The target is the EH domain of the actin cytoskeleton-regulatory complex protein pan1 from Aspergillus clavatus.

Target sequence: DQAKFEQLFKSAVGDSQTIDGGKAKELLLRSRLPGSELSKIWILSDTTKSGQLFFPEFALAMYLCNLRITGRELPPSLPEKIKNEVSSM

Starting minibinder sequence: NSASRERKEQIIAMLENMIFIIKRAKSSRFKKLMGLLFIKEIRRLMKKNGASKKEFSLLDKIEKYVKNYDFKNAEKVKEELVKQLEAD

The predicted pose of the binder on its target:
């Protein structure tokens, strides 16, 4: 389940530093989370508003998916420290 | 029981995901940030799953290595922790 998700991400990203928004959404859909939660995760993760995710933003999306899968609620917004670190990469 | 097994599988998967991110990230500060985020949630799951004192000690070592930017040793200890979790 999560192991398959990781394998699919590794094969989709290759050496690229970005992952296409369509591919990212496809990978996140395999988490089986409701679409409304995936949309919120996407909004929280896409700090550049570019329609693409760089690797740091995708890593954050993976973390947020893990929160929901394990029964934690998503934060209403990212802590400022996290946003600054992700967007400065 | 199936809930305990599922939580154990989640813990192992989160450990693997953490290391995957650390190995592909370029920034040491980002590696540390993501590592500590994952460790916090891993610790929470380990508490719910009734992890052993040894397993918590290994996670504490991983956390110390991540805090000190020693990602190679963090990975080595992660491998040991996964082995302990699988042996349960």
């Amino acid at each position: 389940d999560q192991a398959k998700f990781e394998q699919l991400f590794k094969s989709a990203v290759g050496d690229s530093q970005t992952i296409d928004g369509g591919k990212a959404k496809e990978l996140l859909l395999r988490s089986r989370l409701p679409g409304s939660e995936l949309s919120k995760i996407w909004i929280l993760s896409d700090t550049t508003k570019s329609g693409q995710l760089f690797f740091p933003e995708f890593a954050l999306a993976m973390y947020l998916c893990n929160l929901r899968i394990t029964g934690r609620e998503l934060p209403p917004s990212l802590p400022e420290k996290i946003k600054n670190e992700v967007s400065s990469m | 029981n199936s809930a305990s097994r599922e939580r154990k599988e989640q813990i192992i998967a989160m450990l693997e995901n953490m290391i995957f991110i650390i190995k592909r990230a370029k920034s040491s500060r980002f590696k540390k940030l993501m590592g500590l985020l994952f460790i916090k949630e891993i610790r929470r799951l380990m508490k719910k799953n009734g992890a052993s004192k040894k397993e918590f000690s290994l996670l504490d070592k991983i956390e110390k290595y991540v805090k000190n930017y020693d990602f190679k040793n963090a990975e080595k200890v992660k491998e040991e922790l996964v082995k302990q979790l699988e042996a349960d």

Every complex described here is a computed model, and every binding outcome is a prediction rather than a measurement.

Round 1 makes the binder edits Glu16→Asn and Asn17→Val, and the predicted effect on affinity is detrimental. Both sit in helix 1, where Asn17 rests against target Met62 and Glu16 has no steady partner. The variant cannot be placed reliably on the target, so its contacts are unknown and neither edit can be singled out. The starting design remains the current lead.

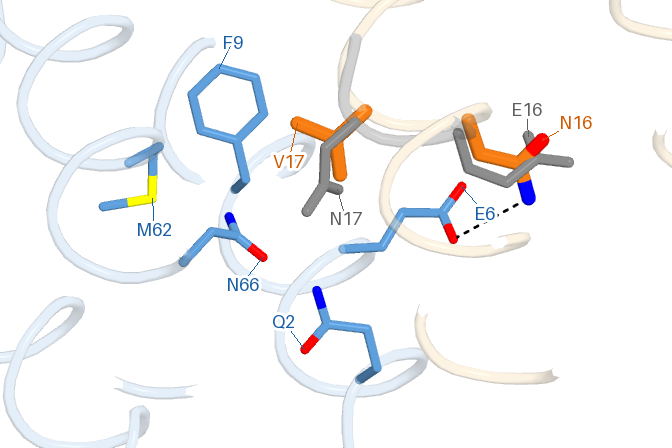
Asn17→Val and Glu16→Asn, with old side chains in gray, new ones in orange, and target residues, including Glu6, Met62 and Asn66, in blue. Dashes in these pictures mark polar contacts in a single prediction; the description keeps to bonds found in a majority of the models.

Round 2 tries Gln10→His, Met14→Asn and Leu45→Tyr, and the variant seems, as modelled, to bind less strongly than the current lead. Before the edits, Gln10 grazes target Ile69 and Thr70, Met14 lies against target Asn66, and Leu45 in helix 2 meets Thr70. No dependable arrangement emerges afterward. A shorter polar group and a bulkier ring may fit this patch poorly, but their effects are not separated. The edits are dropped.

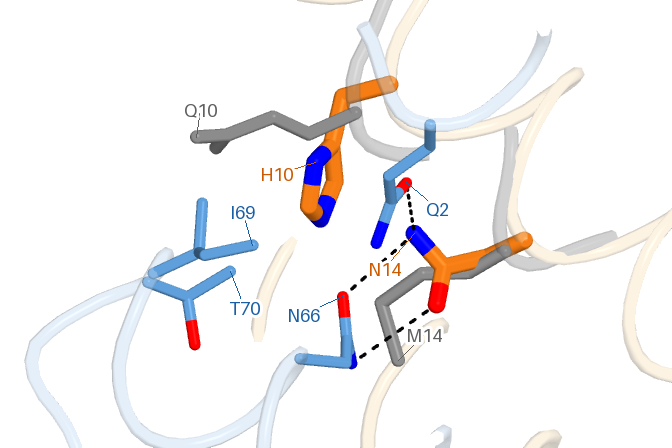
Met14→Asn and Gln10→His, shown with target Gln2, Asn66, Ile69 and Thr70.

In round 3, Phe20→Ala and Leu37→Asp, within the binding region, are predicted to strongly disfavor binding. Phe20 in helix 1 leans on target Phe55, while Leu37 in helix 2 sits against target Tyr63 and Ile82. The variant finds no convincing position. Alanine removes a ring, and aspartate brings a charge to a nonpolar patch, where shedding its water would be costly. Either could explain the loss, and neither is kept.

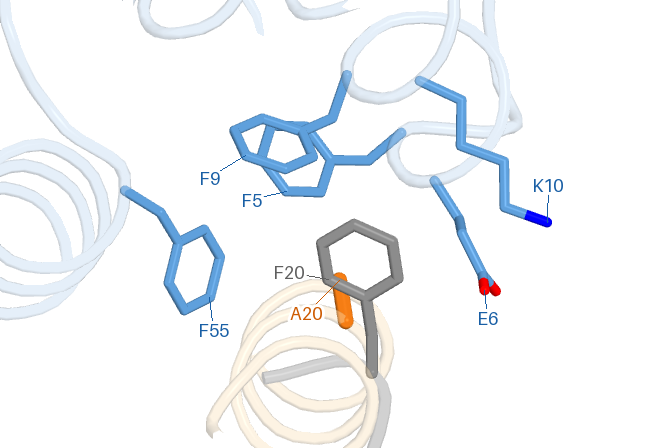
Phe20→Ala, shown with target Phe5, Glu6, Phe9, Lys10 and Phe55.

Round 4 pairs Gln10→Met with Glu16→Ser, and all told, the variant is expected to bind about the same. Met10 settles against target Thr70, which glutamine only skims, and Ser16 brushes target Glu6. Elsewhere, binder Phe30 loses touch with target Glu85. These helix 1 positions appear to tolerate the pair, probably because they lie at the rim of the interface. The current lead stays.

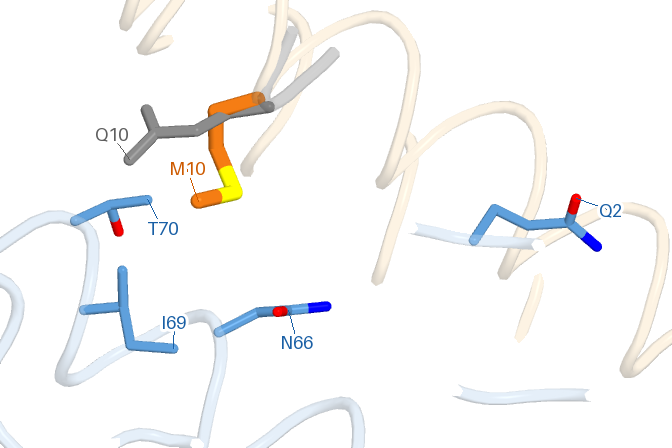
Gln10→Met, shown with target Gln2, Asn66, Ile69 and Thr70.

In round 5, Phe30→Ala, placed in the current lead, shifts predicted binding sharply for the worse. From helix 2, the phenylalanine reaches target Pro56, Ala59, Glu85, Val86 and Met89. With alanine, there is no trustworthy model of the complex. Because this edit comes alone, the loss belongs to position 30, where a methyl group is probably too small to cover that largely nonpolar surface. The edit is discarded.

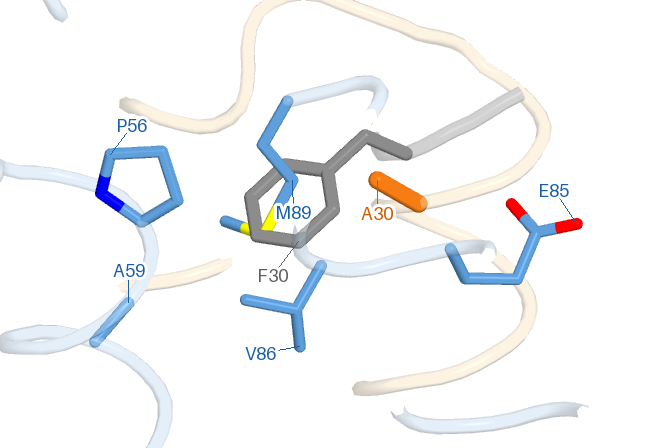
Phe30→Ala, shown with target Pro56, Ala59, Glu85, Val86 and Met89.

Round 6 brings Arg24→Met and Met34→Phe, and the computed effect on affinity is beneficial. Met24 in helix 1 keeps arginine's contact with target Phe55 without carrying a charge. Phe34 in helix 2 retains target Ala59, Leu60 and Tyr63 and also reaches Phe9. Both plausibly suit this aromatic, water-avoiding surface, though the credit cannot be divided.

The binder also shifts: its Gln10 and Met14 meet target Ile69, and its Phe38 meets target Asn66. In exchange, binder Ser27 loses a hydrogen bond to target Glu85, and binder Leu33 and Leu45 leave target Ile82 and Thr70, respectively. Both edits enter the current lead.

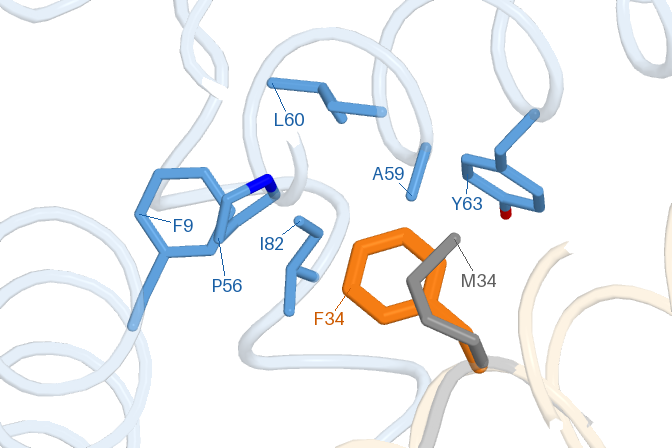
Met34→Phe, with the old binder laid onto the new pose and target residues including Phe9, Ala59, Leu60 and Tyr63.

Round 7 tests Ala25→Leu, and the prediction suggests that this variant binds more strongly than the current lead. In the loop after helix 1, alanine hardly reaches target Phe55, whereas leucine nestles against Phe55, Pro56 and Ala59. The likely gain is more buried nonpolar surface. As the binder resettles, its Glu16, Phe20 and Met24 pick up target Gln2, Met62 and Phe58, respectively. Binder Gln10 and Met14 release target Ile69, and binder Ile21 leaves Phe55. Leu25 is carried forward.

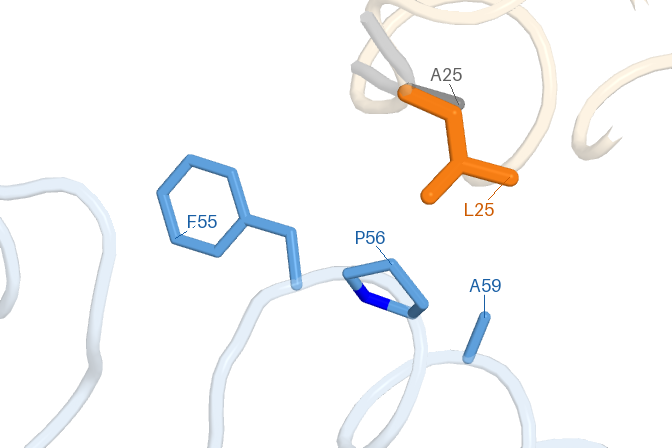
Ala25→Leu, with the old binder laid onto the new pose, beside target Phe55, Pro56 and Ala59.

In round 8, Glu41→Met and Arg44→Gln, on the binding face of helix 2, are predicted to heavily disfavor binding. Glu41 lies along target Tyr63 and Leu67 and forms a salt bridge with target Arg72, which binder Arg44 also touches despite their like charges. The variant has no reliable placement. Losing the salt bridge may outweigh any relief from repulsion, although the paired edits leave that unproven. Neither is adopted.

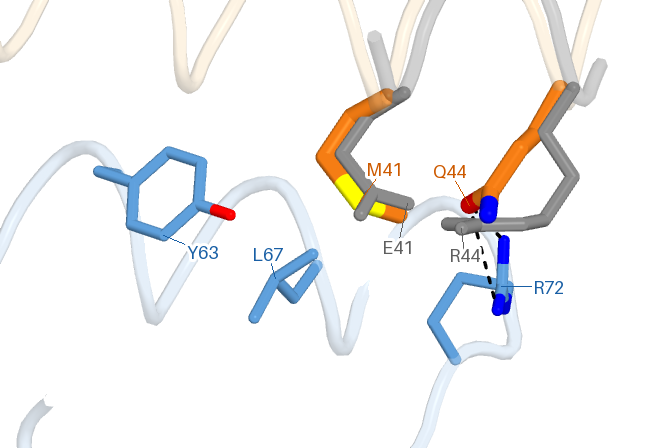
Glu41→Met and Arg44→Gln, shown with target Tyr63, Leu67 and Arg72.

Round 9 makes Phe30→Tyr, and all told, the variant is computed to bind more weakly. Tyrosine keeps target Pro56 and Glu85 and adds a hydrogen bond to the Glu85 backbone, but gives up Val86 and Met89. Binder Arg44 also gains a hydrogen bond to the backbone of target Thr70. Perhaps the longer side chain fits less comfortably; extra hydrogen bonds evidently do not guarantee a better prediction. The current lead is unchanged.

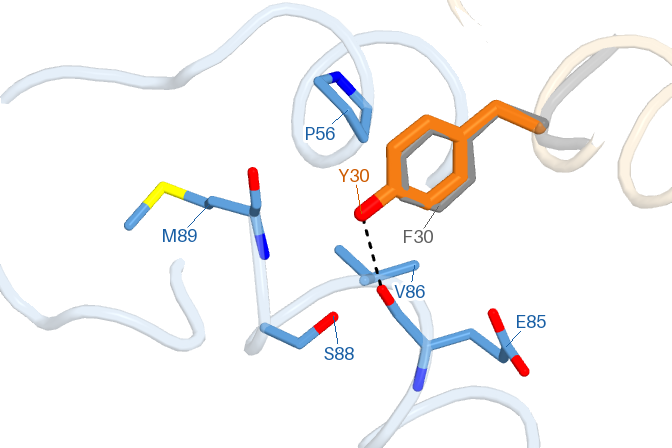
Phe30→Tyr, shown with target Pro56, Glu85, Val86, Ser88 and Met89.

Round 10 combines Glu16→Tyr with Glu41→Asp, and the expected effect on affinity is detrimental. Tyr16 touches target Gln2 just as glutamate does. Asp41 preserves the salt bridge to target Arg72 but, being one carbon shorter, no longer lies against Tyr63 and Leu67. This suggests that glutamate's length matters along with its charge, though Tyr16 could also contribute. Both edits are set aside.

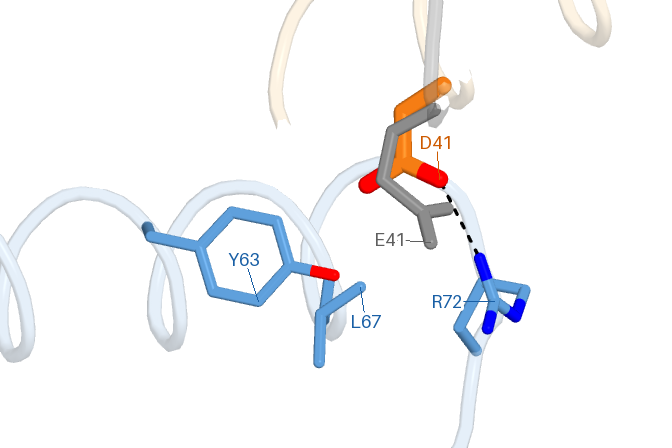
Glu41→Asp, shown with target Tyr63, Leu67 and Arg72.

Round 11 introduces Met14→Glu, Phe20→Ala and Leu37→Ala, and the modelled variant seems to bind far less strongly than the current lead. In that lead, Phe20 now spans target Phe5, Glu6, Phe9 and Met62, while Met14 meets target Asn66 and Leu37 meets target Tyr63 and Ile82. The variant's position is uncertain. Stripping nonpolar bulk from both helices probably removes too much packing, and the edits are dropped.

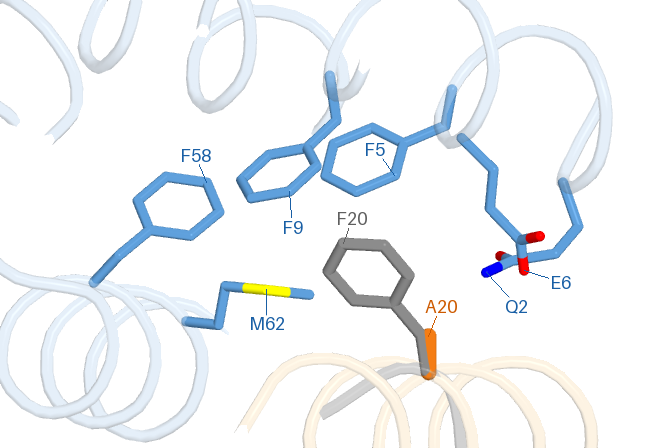
Phe20→Ala, with the variant laid onto the earlier design's pose and target residues including Phe5, Glu6, Phe9 and Met62.

In round 12, Glu16→Gln, Ile21→Leu and Phe30→Tyr, all within the binding region, are predicted to greatly disfavor binding. Beforehand, Glu16 touches target Gln2, Ile21 fits against target Ala59 and Met62, and Phe30 covers target Pro56, Glu85, Val86 and Met89. No credible complex results. Tyr30 alone costs less in round 9, so the lost charge at 16 or the altered branching at 21 probably adds harm. The current lead stands.

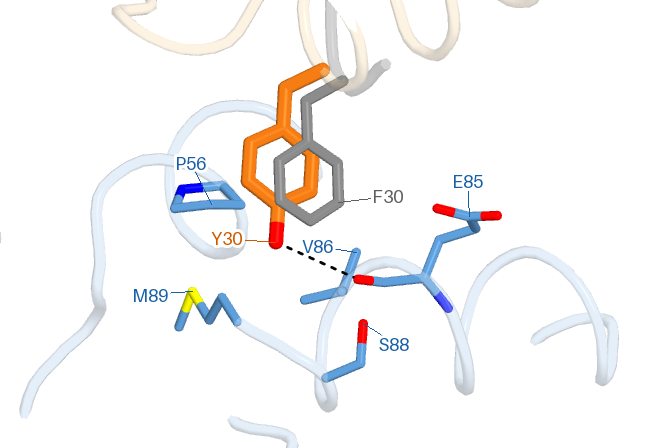
Phe30→Tyr, shown with target residues including Pro56, Glu85, Val86 and Met89.

Round 13 applies Leu25→Ala and Phe38→Tyr, and overall the variant is expected to bind much more weakly. Ala25 only grazes target Phe55 and loses Pro56 and Ala59. Tyr38 in helix 2 stays on target Tyr63 and trades packing against Asn66 for a hydrogen bond. The binder shifts, separating its Phe20, Ile21 and Met24 from target Phe5, Met62 and Phe58, respectively. Undoing round 7 probably explains part of the loss, while tyrosine's share is unknown. Neither edit is kept.

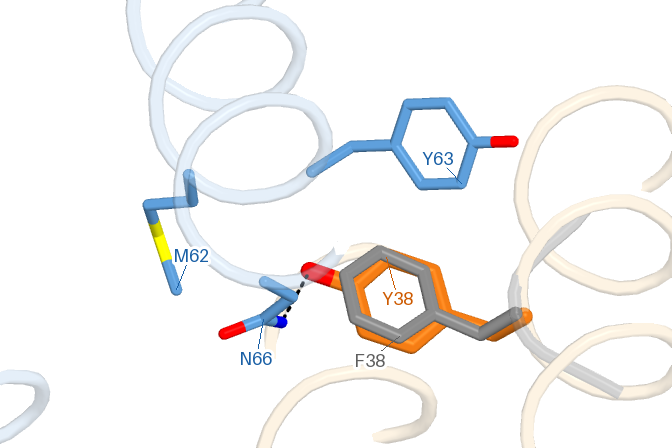
Phe38→Tyr, shown with target Met62, Tyr63 and Asn66.

In round 14, Met24→Ile, Phe30→Pro and Leu37→Asn, placed in the current lead, shift computed binding very unfavorably. Met24 lies among target Phe9, Phe55, Phe58 and Ala59, Phe30 covers the patch around target Pro56, and Leu37 meets target Tyr63 and Ile82. The variant cannot be positioned with confidence. Isoleucine is less flexible than methionine, proline can distort a helix, and asparagine is polar, so each could hurt. All are rejected.

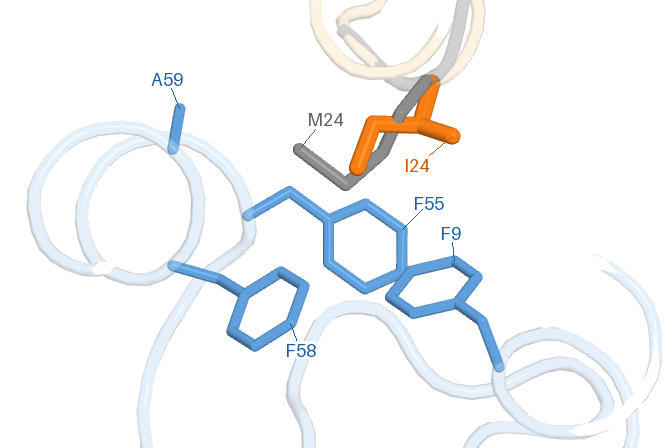
Met24→Ile, with the variant laid onto the earlier design's pose, beside target Phe9, Phe55, Phe58 and Ala59.

Round 15 makes Arg29→Glu, Leu33→Ala and Glu41→Asn, and the predicted effect on affinity is severely detrimental. Along helix 2, Arg29 forms a salt bridge with target Glu85, Leu33 rests on that same glutamate, and Glu41 pairs with target Arg72. The new contacts are unknown for lack of a reliable complex. Chemically, neither salt bridge can survive, and Glu29 might repel Glu85. The current lead is retained.

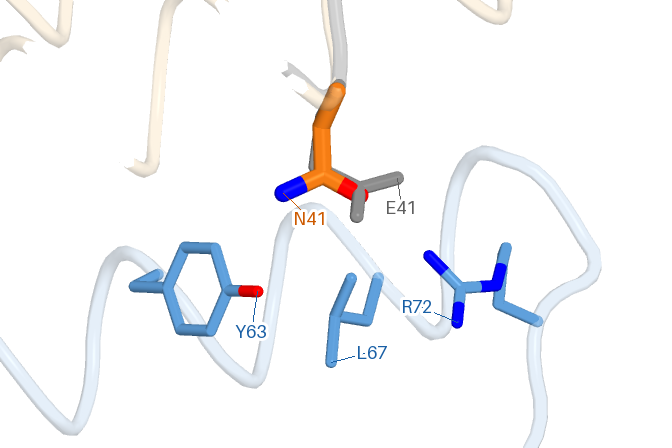
Glu41→Asn, with the variant laid onto the earlier design's pose, beside target Tyr63, Leu67 and Arg72.

Round 16 tries the binder edits Glu6→Arg, Phe30→His and Leu36→Gln, and the variant appears, in the prediction, to bind more strongly than the current lead. His30 keeps target Pro56 and hydrogen-bonds to the backbone of target Glu85, giving up packing against Glu85, Val86 and Met89. Binder positions 6 and 36 have no steady target partner before or after.

Tyrosine makes a similar trade in round 9 with the opposite outcome, so contacts alone do not explain this gain. Histidine's smaller ring may fit better, or the other edits may help through the binder's charge or fold. All three are carried forward.

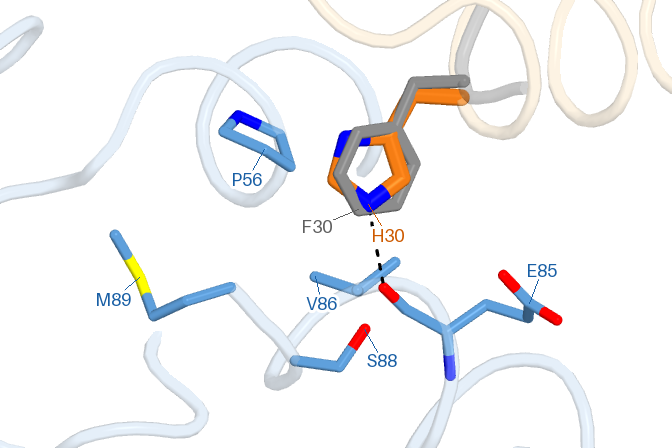
Phe30→His, shown with target Pro56, Glu85, Val86, Ser88 and Met89.

In round 17, Lys40→Pro, placed in the current lead, leaves predicted binding about where it was. Neither side chain at this helix 2 position engages the target steadily. Elsewhere, binder Met14 and Glu41 gain packing against target Thr70 and Arg72, respectively, while binder Lys26 leaves target Gln17. Proline usually strains a helix, so this result need not mean it is harmless to folding. Lys40 stays.

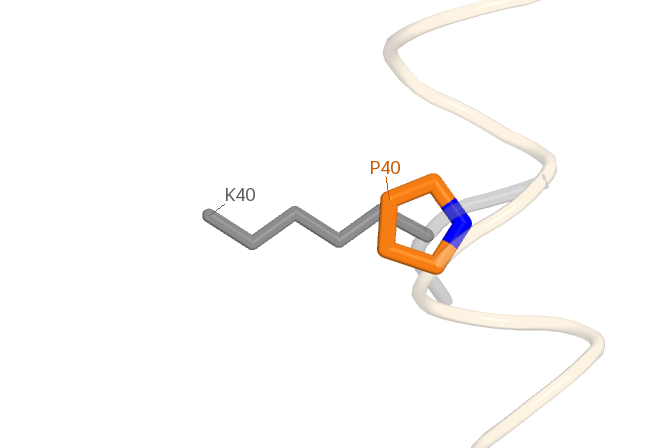
Lys40→Pro, with no target residue close enough to be drawn.

In round 18, Phe20→Leu, Arg29→Ala and His30→Trp, within the binding region, are expected to strongly disfavor binding. The edits remove the ring lying against target Phe5, Glu6, Phe9 and Met62, the charge paired with target Glu85, and the histidine bonded to that glutamate's backbone. No dependable binding geometry emerges. Tryptophan may be too bulky here, but either of the other losses could matter as much. None is adopted.

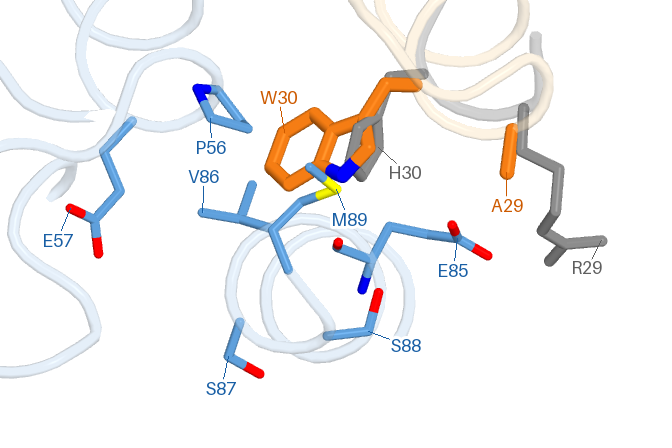
His30→Trp and Arg29→Ala, shown with target residues including Pro56, Glu85, Val86 and Met89.

Round 19 pairs Phe34→Leu with Arg44→Tyr, and all told, the variant is predicted to bind far more weakly. In the current lead, Phe34 sits among target Ala59, Leu60, Tyr63 and Val86, and Arg44 lies against target Arg72. The variant's placement is unresolved. Leucine may underfill the space the ring occupies, or tyrosine may fit poorly beside Arg72. Both edits are dropped.

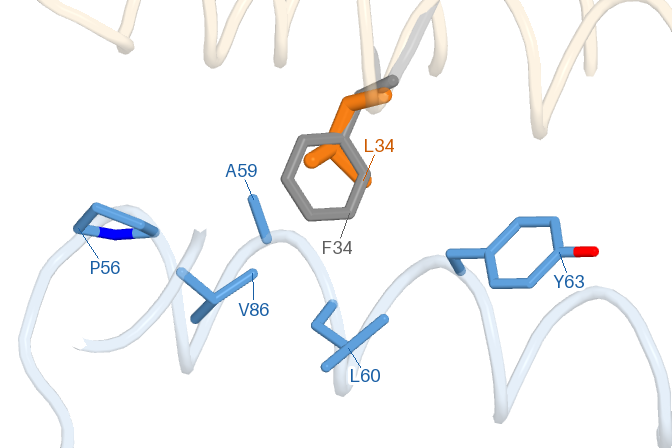
Phe34→Leu, shown with target Pro56, Ala59, Leu60, Tyr63 and Val86.

The best design overall comes from round 16 and carries Glu6→Arg, Arg24→Met, Ala25→Leu, Phe30→His, Met34→Phe and Leu36→Gln. It is predicted to bind far better than the starting design, and its interface is modelled with confidence.

Final sequence: NSASRRRKEQIIAMLENMIFIIKMLKSSRHKKLFGQLFIKEIRRLMKKNGASKKEFSLLDKIEKYVKNYDFKNAEKVKEELVKQLEAD

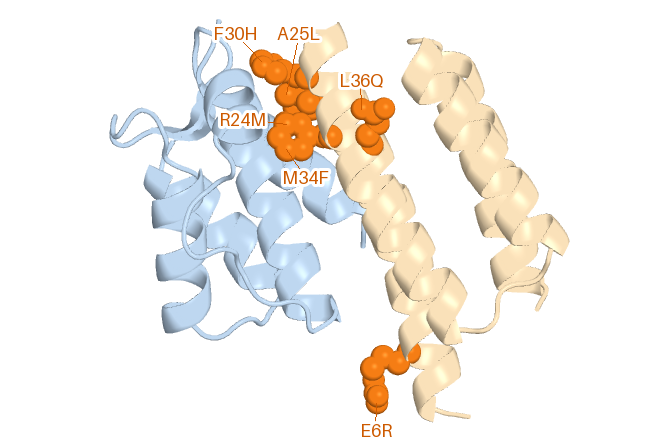
The whole final complex, with the target in pale blue, the binder in pale orange, and side chains that differ from the start as orange spheres.

The predictions favor a binder that covers the target's nonpolar surface around Phe9, Phe55, Pro56, Ala59, Met62 and Tyr63 with sizeable hydrophobic side chains. On the binder, Leu25 has the clearest individual support, and Met24 and Phe34 help as a pair. Phe20, Ile21, Leu37 and Phe38 complete that face, although they are tested only in combinations. At binder position 30, the predictions favor a ring of moderate size: phenylalanine, or histidine when accompanied by Arg6 and Gln36.

Around this core, they favor complementary charges, with binder Arg29 facing target Glu85 and binder Glu41 facing target Arg72 while also reaching target Leu67. Binder positions 10, 16 and 40 tolerate at least some change. The predictions argue directly against alanine at 25 and alanine or tyrosine at 30. Less directly, they argue against shrinking the rings at 20 and 34, making 37 small or polar, shortening 41, or giving up the salt bridges.